Fitting a nanobody to a helical face of a winged-helix domain

How does a binder grip a surface where small nonpolar side chains sit among charges? Covering nonpolar atoms releases water, but burying a charge without a partner is costly. A helical face of a ribonuclease R winged-helix domain-containing protein from Paraburkholderia poses this problem for a nanobody. All structures and binding outcomes here come from computation, not measurement.

Target: MKRDQDLLWGILAVLEASEKGDENDDSIAAALGKTHPDVSFEAIRHHLLLLDDRGLAVQHGAGNWRITDIGHNAVASNPAHVTHMHTRLNQ

Starting nanobody: QVQLVESGGGLVQAGDSLRLACAASGITKSIVSIGWFRQAPGKEREYIARIHLKRKKGYYADSVKGRYTISRDNAKNTAYLQMNSLKPEDTANYYCAALEILFTPSGVRRHYYWGQGTQVTVSS

Folding the sequences together gives this model.
């Protein structure tokens, strides 16, 4: 599945906006269904793993995810356009 | 309409403490956090701290961890930034900011509402 910078940002935004700070992957997919209608569940799972690799999100139980402190700071300090999020956050 | 009014800035000496306040009105359900940025002369606006409104947890940039504390008085819709052990490099205009996250058919959008700023000057 092709990596999508908008999808990485969308997933982080769902987790950031969450009242509890964690969401299961079904809820993440439902929240993004309007903004990313052509994205499969497998693509969302893949991008969650990419966020985990960067320390921006962490899996908490089967299928449940939460944003990390690094992820919260990325949402806050990220420029208005998310095209550079992956590159800037890793450098 | 979201409106943010900062107060508490001023001139202090290095090592002093200062507390900024941000009075917020018009906060909607899509507002996720209230926080603070700063801008020193000739530099870009820098994120420093924010408090998530629903989780009630503060988050901090590395540059200020351990020296700054963010809190909120829910009854007054006011966020506070306590700044300790101030250094000359903390000299900046400090802006309150409210972060809105919207999920729309055109995508996920992040939008900041800004206050007018309050100046903090730390002399050596």
């Amino acid at each position: 599945m092709k990596r999508d910078q908008d999808l990485l940002w969308g997933i982080l935004a769902v987790l950031e906006a969450s009242e509890k700070g964690d969401e299961n992957d079904d809820s993440i997919a439902a929240a993004l269904g309007k903004t990313h209608p052509d994205v499969s569940f497998e693509a969302i799972r893949h991008h969650l793993l990419l966020l985990d690799d960067r320390g921006l999100a962490v899996q908490h139980g089967a299928g449940n995810w939460r944003i990390t402190d690094i992820g919260h700071n990325a949402v806050a300090s990220n420029p208005a356009h998310v095209t550079h999020m992956h590159t800037r956050l890793n450098q | 309409q979201v409106q943010l009014v900062e107060s508490g800035g001023g001139l202090v000496q290095a090592g002093d403490s200062l507390r900024l306040a941000c009075a917020a009105s018009g906060i909607t359900k899509s507002i996720v956090s209230i926080g603070w940025f700063r801008q020193a002369p000739g530099k870009e606006r820098e994120y420093i701290a924010r408090i998530h409104l629903k989780r009630k947890k503060g988050y901090y940039a590395d540059s200020v961890k351990g020296r700054y504390t963010i809190s909120r008085d829910n009854a007054k819709n006011t966020a506070y930034l306590q700044m300790n052990s101030l250094k000359p490099e903390d000299t900046a205009n400090y802006y309150c900011a409210a972060l809105e996250i919207l999920f729309t058919p055109s995508g996920v959008r992040r939008h900041y509402y800004w206050g007018q700023g309050t100046q903090v000057t730390v002399s050596s």

Numbering runs sequentially along each chain, not by an antibody scheme. Every swap is in the nanobody, and each variant is built on and compared with the current lead, initially the starting design.

Q: What do Y59S and Y112R do? In CDR2, Y59 rests against and hydrogen-bonds to target H72; in CDR3, Y112 hydrogen-bonds to the target's A76 backbone.

A: Predicted binding is greatly reduced, and the model cannot place the nanobody reliably. Losing either ring could be responsible.

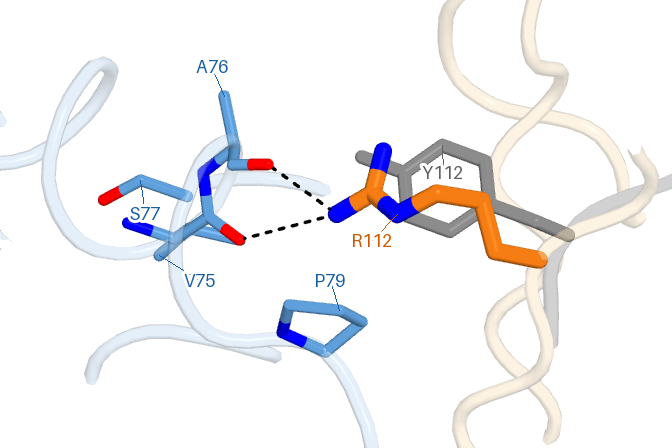
Y112R near target V75, A76 and S77, with the old side chain gray, the new one orange and target residues blue. These views use one predicted model apiece and draw its polar contacts as dashes; the text goes by what most predictions agree on, which may be fewer bonds.

Q: How about G107L with R110P, both in CDR3? G107 grazes target T35, while R110 lies against target W9 and hydrogen-bonds to the V75 backbone.

A: The pair is predicted to be strongly deleterious, with no dependable pose. Removing glycine and adding proline both restrict the backbone, which may distort the loop.

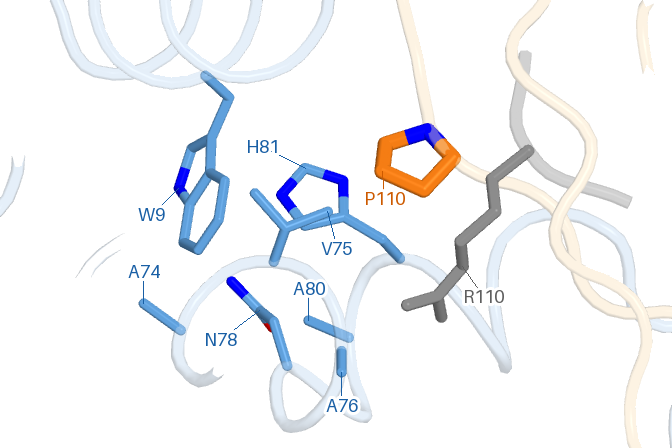
R110P near target W9, V75 and H81.

Q: What if F103Y accompanies R110L? F103, in CDR3, covers target A13, V14 and A17, and R110 meets W9 and V75.

A: This variant is predicted to bind worse, and its placement is uncertain. A hydroxyl may suit that nonpolar patch poorly, or leucine may not replace arginine's reach.

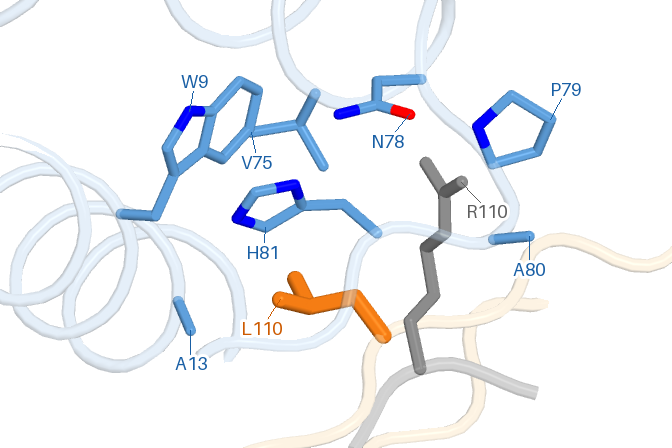
R110L near target W9, A13 and V75.

Q: And I101L with R110F? I101, in CDR3, touches target A13 and E16; R110 still meets W9 and V75.

A: Predicted binding is improved, and both swaps enter the current lead. L101 keeps the same partners, while F110 gives up the hydrogen bond and contacts target W9, A13, V75 and H81. A ring plausibly fills this largely nonpolar site better than a charged chain, though the swaps are not separated.

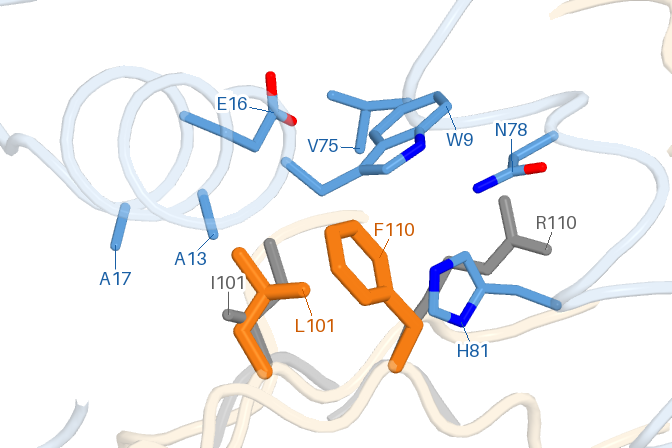
R110F and I101L near target W9, A13, E16 and H81.

Q: What follows from V108H and F110Y? V108, in CDR3, touches target A13 and T35, and F110 sits among W9, A13, V75 and H81.

A: They are predicted to diminish binding sharply, leaving no trustworthy pose. Both put polar atoms into nonpolar contacts, perhaps without partners to replace water.

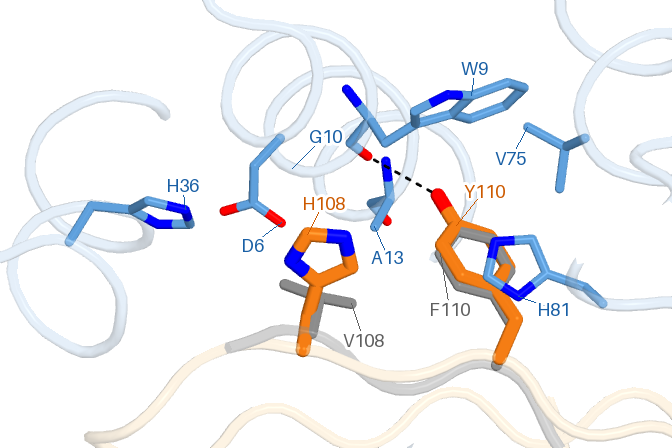
F110Y and V108H near target W9, G10, A13 and H81.

Q: How does CDR2 take R55L and Y59F? R55 touches target G21 and hydrogen-bonds to H72 and the backbone of L15, E16 and S18. Y59 contacts target D69 and hydrogen-bonds to H72.

A: The swaps are predicted to boost binding, and both carry forward. L55 lies against target K20 and G21, and F59 keeps its ring against D69 and H72. The lost hydrogen bonds may have barely repaid the cost of stripping water from those polar groups.

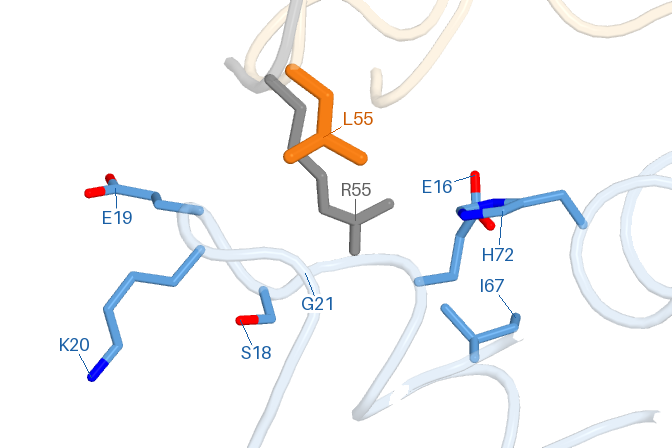
R55L near target E16, S18, K20 and G21.

Q: What about F103W with F110L? F103 spans target A13, V14, A17 and T35, and F110 meets W9, A13 and V75.

A: Predicted binding is severely reduced, and no reliable complex emerges. Tryptophan may be too bulky for one site, or leucine too small for the other.

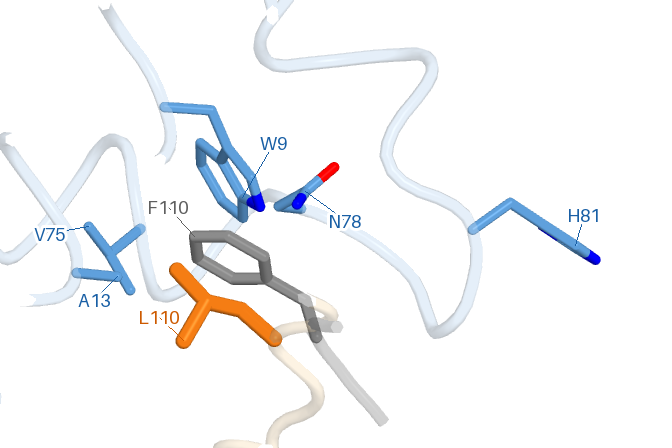
F110L near target W9, A13 and V75.

Q: Where do the CDR3 swaps L101S and T104V lead? L101 contacts target A13 and E16, while T104 only brushes K34 and T35.

A: The variant is predicted to bind much worse, with no settled placement. Serine probably leaves A13 less covered, although valine also removes a hydroxyl that might support the loop.

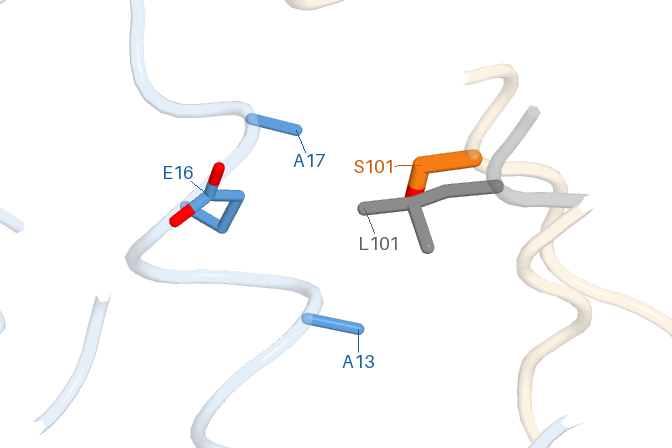
L101S near target A13, E16 and A17.

Q: What do L99M and Y112W bring to CDR3? L99 hardly reaches target V75; Y112 hydrogen-bonds to the A76 backbone and touches H81.

A: Together they are predicted to be highly deleterious. M99 reaches target E16 and V75, and W112 contacts A76 and A80, but the hydrogen bond is gone. The added contact may not make up for it.

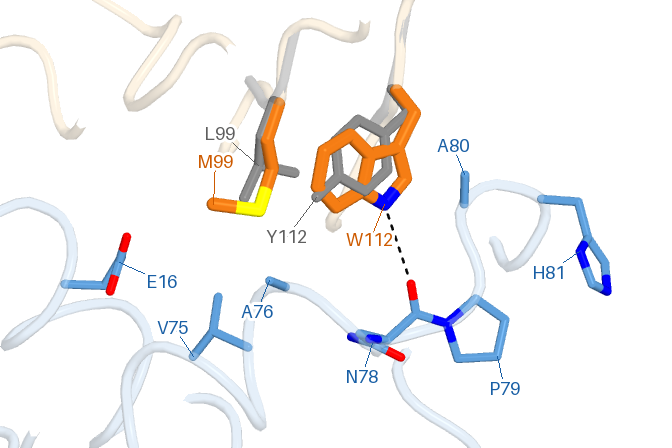
Y112W and L99M near target E16, V75, A76 and A80.

Q: What happens with F59Y and F103Y? F59 lies against target D69 and H72, and F103 against A13, V14, A17 and T35.

A: The two hydroxyls are predicted to diminish binding greatly, and the pose becomes uncertain. Earlier leads accommodate Y59, so suspicion falls more on Y103 and its nonpolar surroundings.

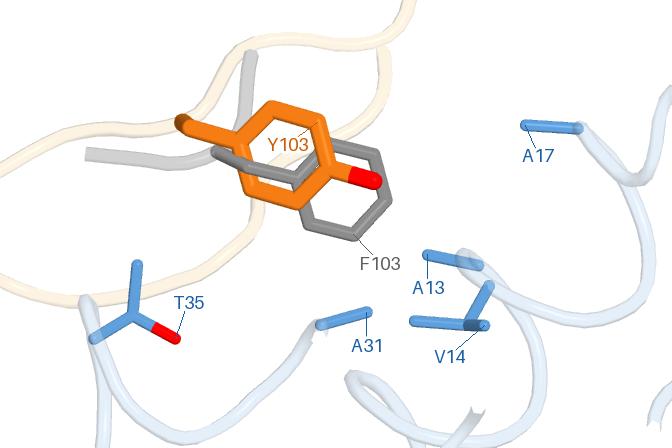
F103Y near target A13, V14, A17 and T35.

Q: How do F110S and Y112L fare? F110 contacts target W9, A13 and V75, while Y112 engages the A76 backbone and H81.

A: Predicted binding is heavily reduced. S110 still touches target W9 and hydrogen-bonds to the P79 backbone, and L112 touches P79. Losing the contacts with A13, V75 and A76 likely outweighs these gains.

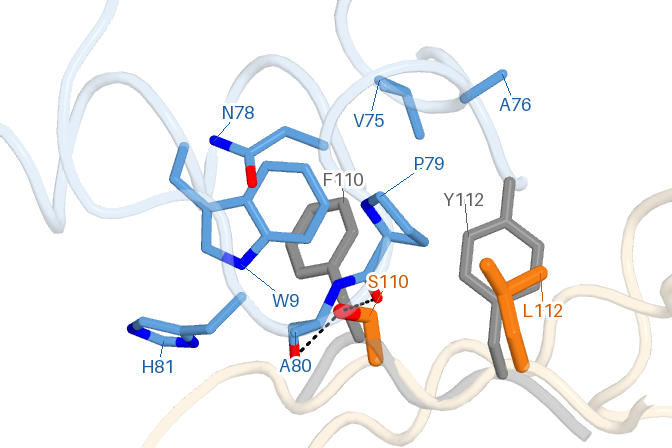
F110S and Y112L near target W9, V75, A76 and P79.

Q: Suppose F59Y is paired with Y112N? F59 meets target D69 and H72, and Y112 meets A76 and H81.

A: This variant is predicted to bind far worse. Y59 regains its hydrogen bond to target H72, and N112 forms one to H81 but loses A76. Asparagine may be too short to stand in for tyrosine.

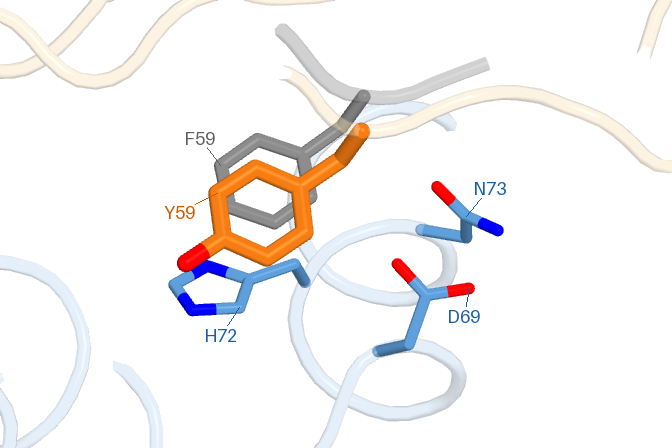
F59Y near target D69, H72 and N73.

Q: What of L101I and Y112H? L101 touches target A13 and E16; Y112 bonds to the A76 backbone and touches H81.

A: The combination is predicted to be deleterious. I101 keeps the same partners, and H112 preserves the A76 bond but loses H81. That bond alone may not capture what tyrosine provides.

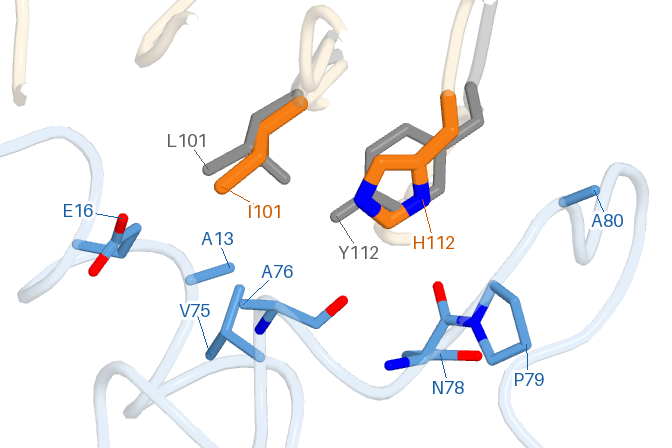
Y112H and L101I near target A13, E16 and A76.

Q: How do the CDR2 swaps H52S and K54A play out? H52 hydrogen-bonds to the target's E16 backbone, and K54 forms a salt bridge with E19.

A: They are predicted to diminish binding steeply, with no convincing pose. Both shorter side chains probably fall short of the old partners.

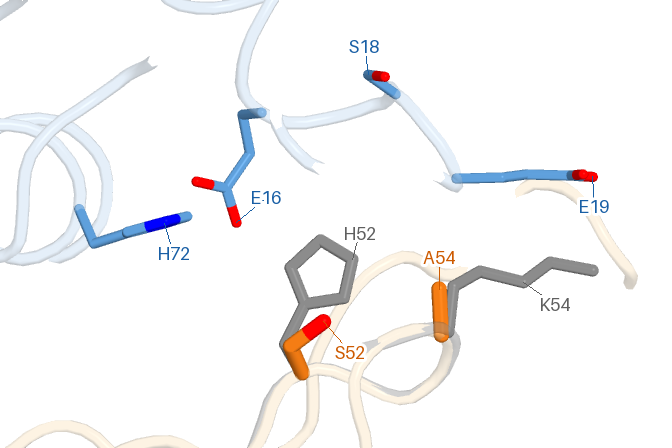
K54A and H52S laid onto the earlier design's pose, near target E16, S18 and E19.

Q: What about F103K with V108I? F103 covers target A13, V14, A17 and T35, and V108 touches A13 and T35.

A: Predicted binding is much reduced. K103 makes no lasting contact with the target, and I108 keeps only A13. Lysine's charge likely prefers water to this patch.

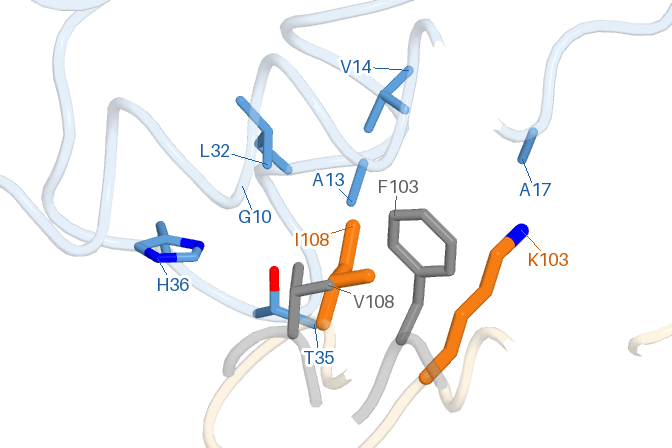
V108I and F103K near target A13, V14, A17 and T35.

Q: And K54M with G107S? K54 pairs with target E19, while G107 skims T35.

A: These swaps are predicted to be very deleterious, and the nanobody cannot be placed with confidence. Methionine has lysine's approximate length without its charge, so the lost salt bridge is one suspect; the lost glycine flexibility is another.

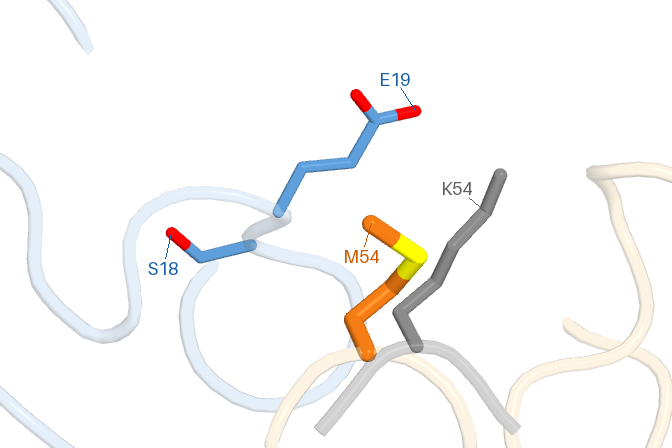
K54M near target S18 and E19.

Q: What do F103M and H111N change? F103 lies across target A13, V14, A17 and T35; its CDR3 neighbor H111 has no persistent target contact.

A: The variant is predicted to bind worse. N111 also stays clear, and M103 retains only target T35. A flexible chain apparently covers the helix less well than a flat ring.

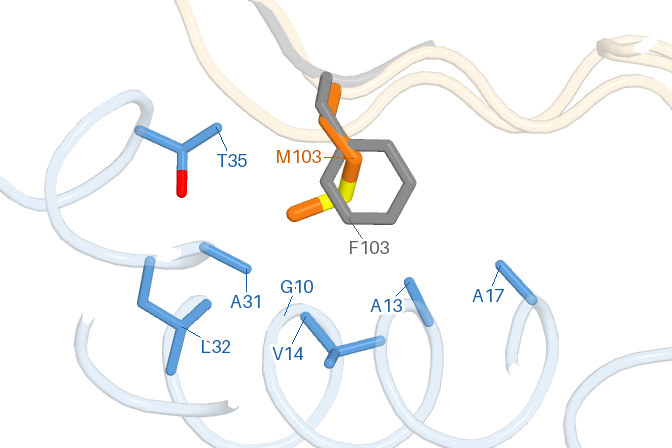
F103M near target A13, V14, A17 and T35.

Q: How about L55M with L101I? L55 rests against target K20 and G21, and L101 against A13 and E16.

A: The pair is predicted to be beneficial and joins the current lead. Both positions keep their partners. Framework Y47 gains contact with target S77, while nanobody K57 loses a salt bridge to D69. These contacts do not clearly explain the gain.

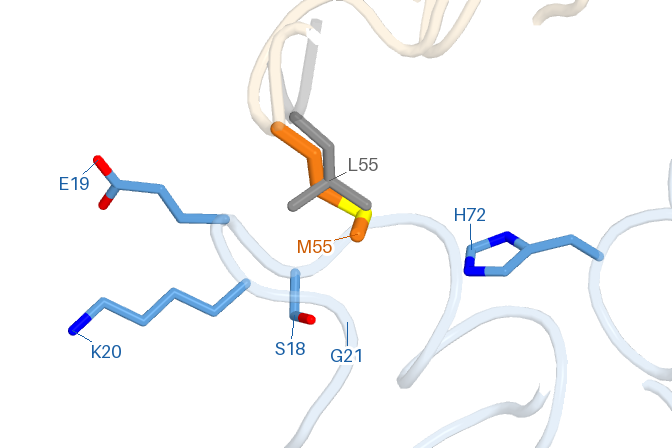
L55M near target E19, K20 and G21.

Q: What comes of M55L with Y112N? M55 touches target K20 and G21, and Y112 hydrogen-bonds to the A76 backbone.

A: Predicted binding is reduced. L55 keeps the same partners and nanobody K57 regains its salt bridge, but N112 only grazes target H81. Losing tyrosine's hold on A76 is a plausible cause, though undoing M55 may contribute.

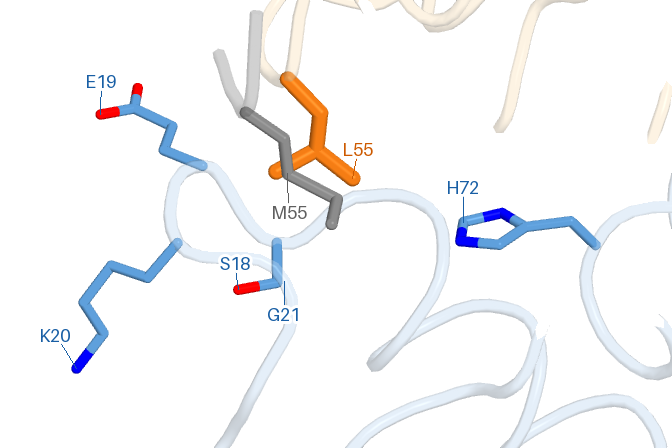
M55L near target E19, K20 and G21.

The best design overall carries R55M, Y59F and R110F, with position 101 back at isoleucine. It is predicted to bind far better than the start, with a confidently modelled interface.

Final nanobody: QVQLVESGGGLVQAGDSLRLACAASGITKSIVSIGWFRQAPGKEREYIARIHLKMKKGFYADSVKGRYTISRDNAKNTAYLQMNSLKPEDTANYYCAALEILFTPSGVRFHYYWGQGTQVTVSS

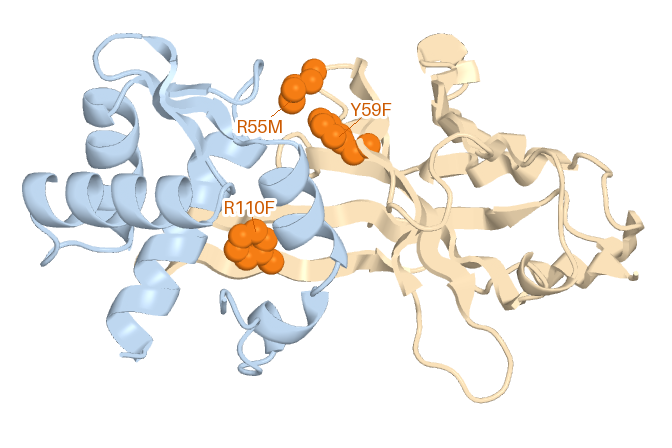
The final complex, with the target pale blue, the nanobody pale orange and side chains that differ from the start as orange spheres.

What does this target want? The predictions favor nonpolar CDR3 side chains against its helices: phenylalanine at 103 over target A13, V14, A17 and T35, and at 110 against W9, A13, V75, H81 and V82. Isoleucine or leucine at 101 and valine at 108 complete that cover. In CDR2, they favor methionine at 55 beside target K20 and G21, and phenylalanine at 59 against D69 and H72.

They also favor keeping the surrounding polar contacts: nanobody R50 and H52 with target E16, K54 near E19, the Y60 backbone with N73, and Y112 with the A76 backbone. R50, Y60 and the contacting framework residue Y47 are never varied, so their importance is inferred from structure alone.

The changes to avoid, on these predictions, are added polarity or altered size at 103, 108 and 110, and replacement of Y112, K54 or G107. Because every variant carries two swaps, these preferences are patterns across variants, not isolated effects.